# Fitting a helical minibinder to a Pseudomonas DUF596 protein

This site on a DUF596 domain-containing protein from Pseudomonas sets exposed hydrophobic side chains between a run of acidic loop residues and a partly polar helix. A binder has to cover the greasy surface while accommodating the charges and hydrogen-bonding groups around it.

Target sequence: MNVDFLCSTILSSSFGLSMGSIWQHLSMELCKLETGNEERTAIFLEVLRRLMLGGHLKLGSNGKFLSGDVDEQIDALRSAWPICPEEDDLDGFGFWFLTTAPAGVVWLTAEGQEVWT

Starting binder, 93 residues: MSKIEKKIEAKKRRLRKIVKEEVENGFSLKEAKEYLKDLKRGLIEWLGVAYYLAVKSGSPDKELKEKLRMIVELIEGFDEFAEEFLKELEEEQ

Folding the sequences together gives this model.
Amino acid sequence: MNVDFLCSTILSSSFGLSMGSIWQHLSMELCKLETGNEERTAIFLEVLRRLMLGGHLKLGSNGKFLSGDVDEQIDALRSAWPICPEEDDLDGFGFWFLTTAPAGVVWLTAEGQEVWT
Amino acid sequence: MSKIEKKIEAKKRRLRKIVKEEVENGFSLKEAKEYLKDLKRGLIEWLGVAYYLAVKSGSPDKELKEKLRMIVELIEGFDEFAEEFLKELEEEQ
């Protein structure tokens, strides 16, 4: 799978939507591939990392951006990732994203406007 | 109890646990109420995206239909669940 293509597709399809909605769109793009949950998670986090580095989004919660650089913020998501994803229904409708995830997405327009999700 | 009903009850149990831990760590009852309202809004967005993707695919399969039904049922019962749970939290104060 070409991750650059995934980033372009997600930016187009999901701008303004929550992190869980990004997960759903990515899952649709990956549905014809037999990727395991661990591989899907790695691809998801890499897509987020690249979109952050490209200036398209930041991570935040309750009106506050996460501290640290991009890699530290991605590591925070990875560290909080459910040990048993099927029980937390990440593969289903992403209950973890609505409840336990340490941050959500804040999209950035070309003009620098923040779109909190 | 059906598979869908069991999954919904499991999610309600997890949500009760999550919010109770936040209240123990300093959430007010007002903050718990706002958290539950924001969660319902998130479920509605999730449903909307899932529906959009089902339409875009043109032929939603059985698994997707089951997920959509579960989300709808969770949303439909959410206000009653939240009201009951908030009363329980208040009584524990």

All structures and binding effects here are computed estimates that only experiments could confirm. Each design is built from, and compared with, the current lead, initially the starting binder. Substituted residues always belong to the binder.

## Helix 2 and the target's polar face

The first design makes V49→M, at a helix 2 valine resting against the target's S21 and Q24. The substitution is expected to weaken binding. Methionine touches the same residues, so its extra length and flexibility apparently earn nothing. Valine stays.

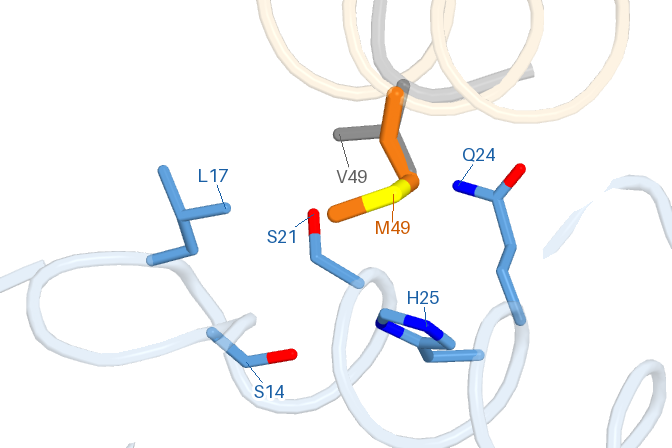
V49→M near target S21 and Q24, with the old side chain gray, the new one orange and target residues blue. In every panel, a dashed line is a polar contact in that particular model; the discussion ignores those that don't recur across predictions.

E45→Q removes the charge from a helix 2 glutamate that hydrogen-bonds to target S18, including its backbone, and to S21. This likely disfavors complex formation, and the lead is unchanged. Glutamine keeps those bonds, but a neutral amide may accept them less strongly than a carboxylate.

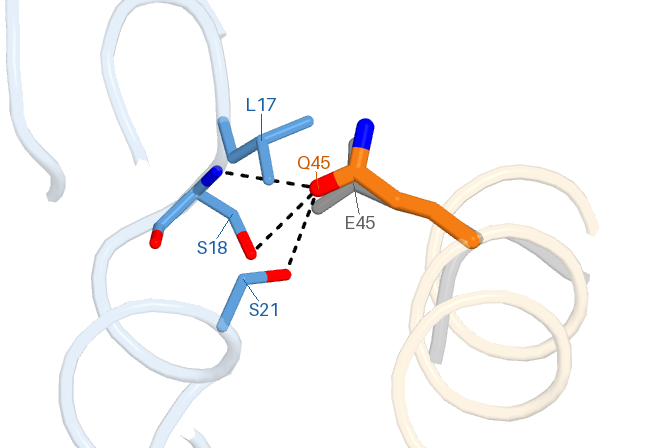
E45→Q beside target L17, S18 and S21.

## Helices 2 and 3 across the site

Next come L53→F and L74→A together. L53, on helix 2, lies against target Q24, H25 and M28, while L74, on helix 3, has no stable target contact. Bearing both substitutions, the binder is predicted to bind less strongly, and neither is kept. The pose shifts: F53 trades Q24 for E29, A74 meets target F93, and binder L43 leaves target L98. Either substitution could drive the rearrangement.

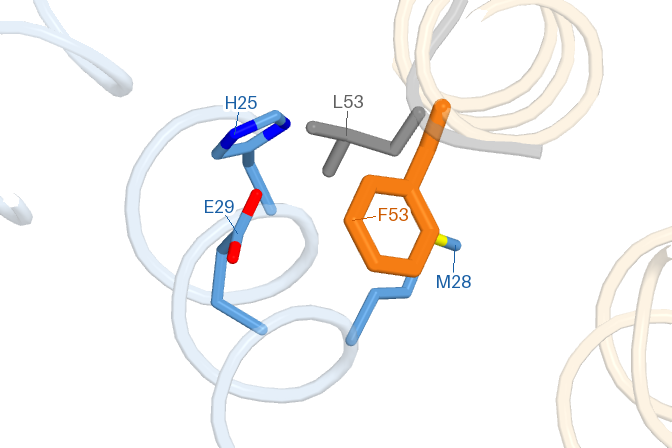
L53→F with target H25, M28 and E29, the old binder overlaid on the new pose.

L74→N puts a polar amide at that same helix 3 position, where leucine makes no lasting contact. The variant shows a large predicted loss in affinity and is dropped. It cannot be placed reliably on the target. Leucine may support the binder's own helix packing, a role asparagine would fill poorly.

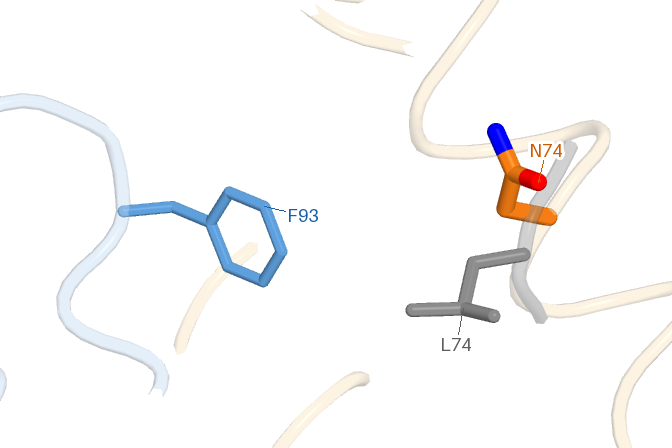
L74→N near target F93, the variant overlaid on the earlier pose.

## Helices 1 and 2 between the acidic loop and the target helix

R14→T and L53→T shorten a helix 1 arginine lying on target F95 and the leucine spanning target Q24, H25 and M28. Relative to the current lead, the pair weakens the modelled association and is discarded. T14 still touches F95, but T53 reaches only M28. That reduced coverage is a plausible cause, though the effects are not separated.

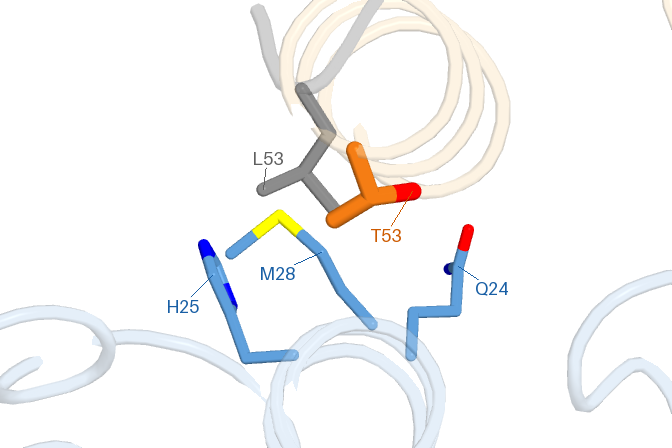
L53→T beside target Q24, H25 and M28.

K11→R is combined with V49→I. K11, on helix 1, forms a salt bridge with target D89 and leans on F95; V49 touches target S21 and Q24. The combination is expected to weaken binding, so the lead stands. R11 keeps the bridge and adds F93, while I49 exchanges S21 for L17 and H25. Binder E45 loses its bond to S21, perhaps outweighing the added packing.

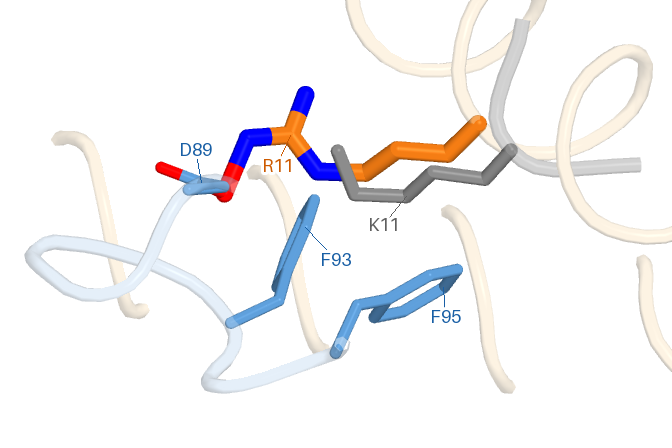
K11→R among target D89, F93 and F95.

R14→K and W46→T alter the arginine on target F95 and a helix 2 tryptophan that covers target Q24, F93 and G94 and hydrogen-bonds to the F93 backbone. Together they likely favor complex formation, and both enter the lead. K14 gains a salt bridge to D88. T46 retains F93 and bonds to Q24 through its own backbone, while binder K11 gains a bond to the target's E87 backbone. Better charge pairing or relief from bulk could each contribute.

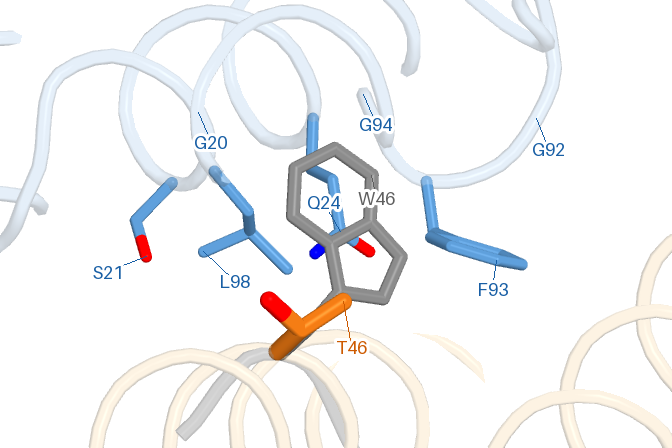
W46→T near target Q24, F93 and G94.

## Leucines facing M28, F93 and L98

L39→S and L53→T replace helix 2 leucines that contact target L98 and the Q24, H25 and M28 patch, respectively. Bearing these substitutions, the binder is predicted to bind far less strongly, and both are set aside. No dependable pose emerges. Small polar residues probably remove too much hydrophobic surface, though neither can be singled out.

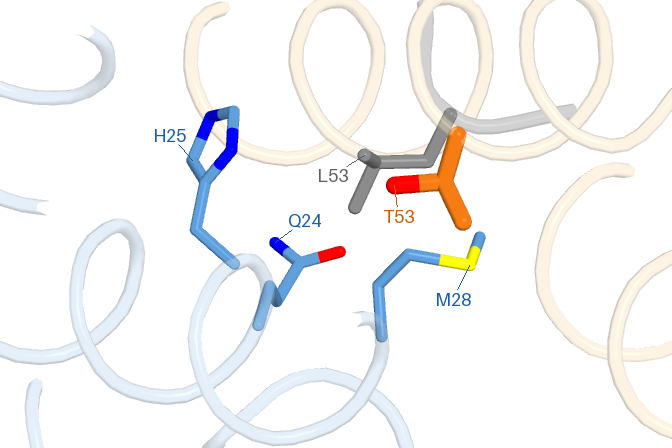
L53→T near target Q24, H25 and M28, the variant overlaid on the earlier pose.

L53→I and L74→F keep both positions hydrophobic. L53 covers its usual patch, and in the current lead L74 touches target F93. The variant shows essentially no change in computed affinity and is not adopted. I53 loses H25, and F74 only grazes F95. The effects may be small or may cancel.

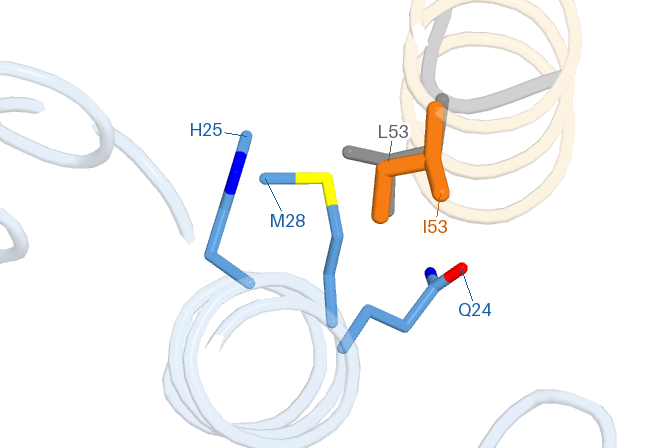
L53→I beside target Q24, H25 and M28.

L39→V trims the leucine resting on target L98. Relative to the current lead, it hardly alters the predicted association, and leucine stays. V39 only brushes L98, but binder L43 picks up target F95, which may compensate.

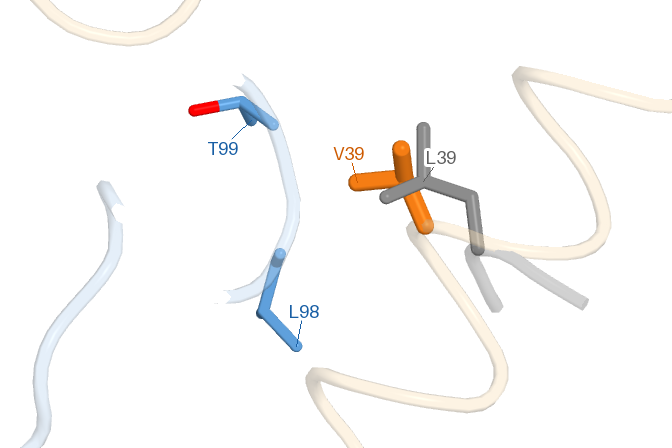
L39→V near target L98 and T99.

L74→F now appears alone, replacing the leucine against target F93. It is expected to improve binding and joins the lead. F74 packs against F93, and binder K11 and L43 also reach that ring, although binder L15 leaves target F95. Fuller enclosure of F93 is the likely benefit, and L53→I may have masked it earlier.

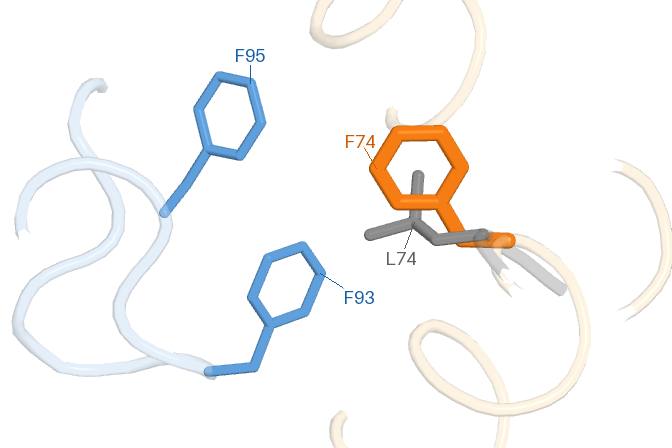
L74→F beside target F93 and F95.

## The surface around S18, S21 and Q24

V49→L enlarges the valine that now touches just Q24 on the target. This likely disfavors complex formation strongly, and valine is retained. L49 adds S21, but the backbones of binder T46 and A50 lose their bonds to Q24, and binder Y52 leaves target H25. As with methionine, a larger side chain seems unhelpful; here it may hold the helices apart.

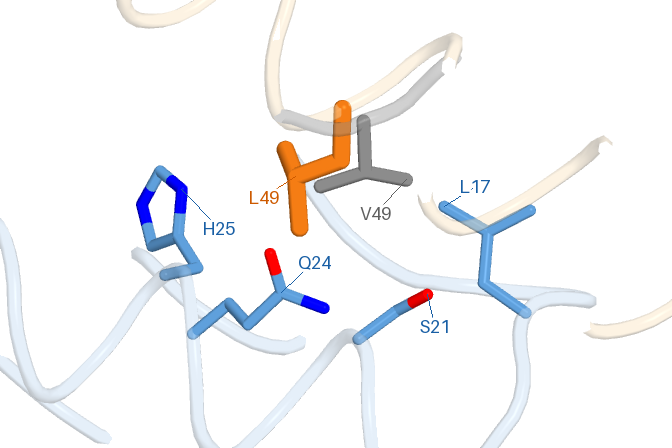
V49→L among target L17, S21, Q24 and H25.

E45→D shortens the glutamate that lies on target L17 and bonds to S18 and S21. Bearing this substitution, the binder is predicted to bind less strongly, so E45 stays. Aspartate makes no persistent contact, and binder T46 loses its bond to target Q24. Charge without reach appears insufficient.

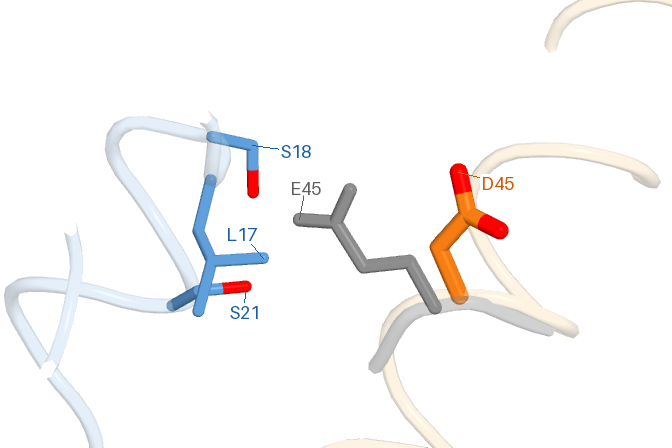
E45→D near target L17, S18 and S21.

A50→S adds a hydroxyl to a helix 2 alanine whose backbone bonds to target Q24. The variant shows a predicted gain in affinity and becomes the current lead. S50 hydrogen-bonds to Q24, plausibly because a small hydroxyl suits the amide without crowding it. Farther away, binder K7 gains salt bridges to target E87 and D88, and K11 to E86, while K14 loses D88. This reshuffling may also help.

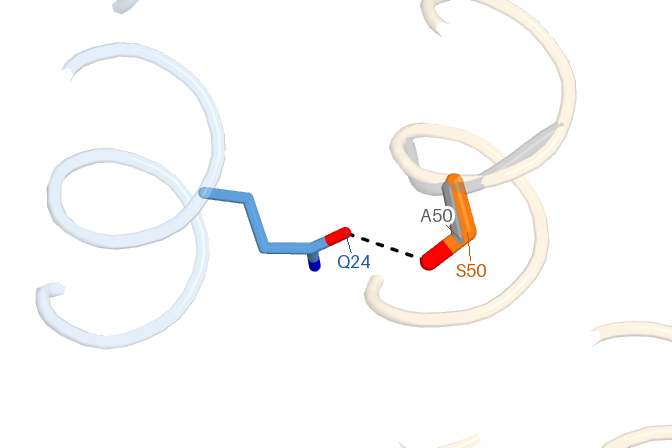
A50→S beside target Q24.

E45→L swaps the carboxylate serving target S18 and S21 for a hydrocarbon. Relative to the current lead, it greatly weakens the modelled association and is discarded. Leucine finds no stable contact, and the salt bridges that arrived with S50 disappear. With the glutamine and aspartate results, this suggests that the serines favor both charge and length.

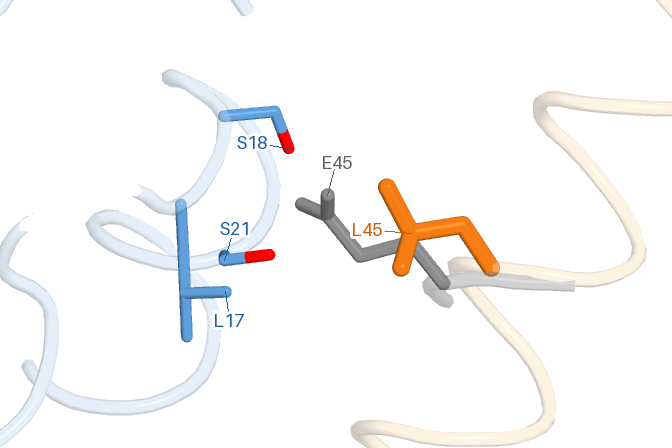
E45→L near target L17, S18 and S21.

## Along the acidic loop and F93

S50→Q and M70→W enlarge the serine bonded to target Q24 and a helix 3 methionine lying on target D88 and F93. The pair is expected to weaken binding sharply, and neither is kept. Q50 retains Q24 and reaches F93 and the G92 backbone, while W70 touches only F93. Binder K7 loses E87, and K11 loses E86 and F93. Bulk at either position may disturb the fit along the loop.

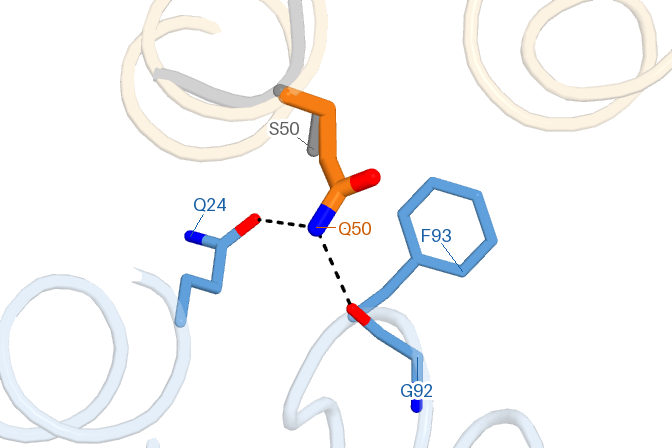
S50→Q with target Q24, G92 and F93.

K11→H replaces the lysine that pairs with target E86 and D89 and lies along D88, F93 and F95. This likely disfavors complex formation, so lysine remains. Histidine keeps the aromatic contacts but forms no salt bridge, probably because it is shorter and mostly neutral. Binder K7 and K14 find other acidic partners, apparently without making up the loss.

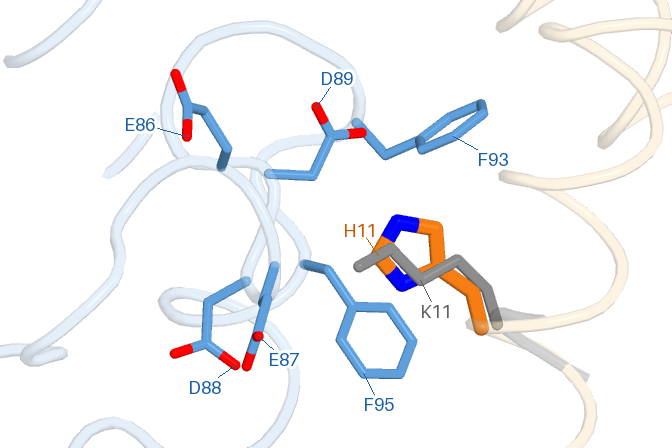
K11→H among target E86, D89, F93 and F95.

## What this target asks of a binder

The best design carries R14→K, W46→T, A50→S and L74→F. It has a confidently modelled interface and is predicted to bind far better than the starting binder.

Final sequence: MSKIEKKIEAKKRKLRKIVKEEVENGFSLKEAKEYLKDLKRGLIETLGVSYYLAVKSGSPDKELKEKLRMIVEFIEGFDEFAEEFLKELEEEQ

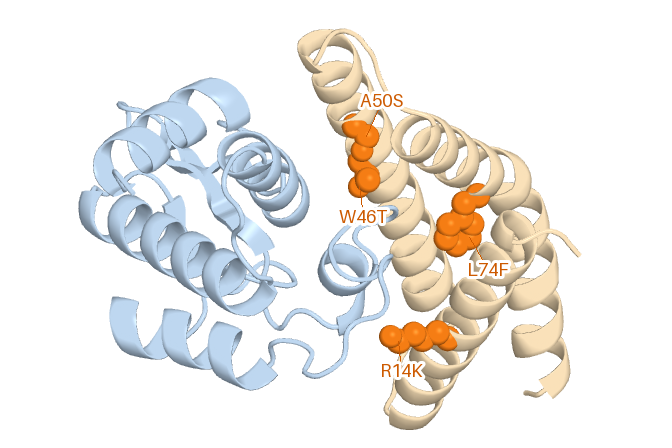
The final complex, with the target pale blue, the binder pale orange and side chains that differ from the start as orange spheres.

The predictions favor long, positive side chains on helix 1: binder K7, K11 and K14 meet the target's acidic E86–D89 stretch, and K11 and K14 also lie against F95. They favor a hydrophobic enclosure for target F93, supplied by binder L43, T46, M70, I71 and especially F74. Binder L39 and L43 cover target L98, with valine tolerated at 39.

Toward the target's polar face, the models prefer glutamate at binder position 45 for S18 and S21, compact V49 and S50 against Q24, and leucine at 53 across Q24, H25 and M28.

They argue against shortening or neutralizing E45, enlarging V49, or placing histidine at 11 or asparagine at 74. Small polar residues at 39 and 53, and bulky ones at 50 and 70, also look unfavorable, although that evidence comes only from paired substitutions.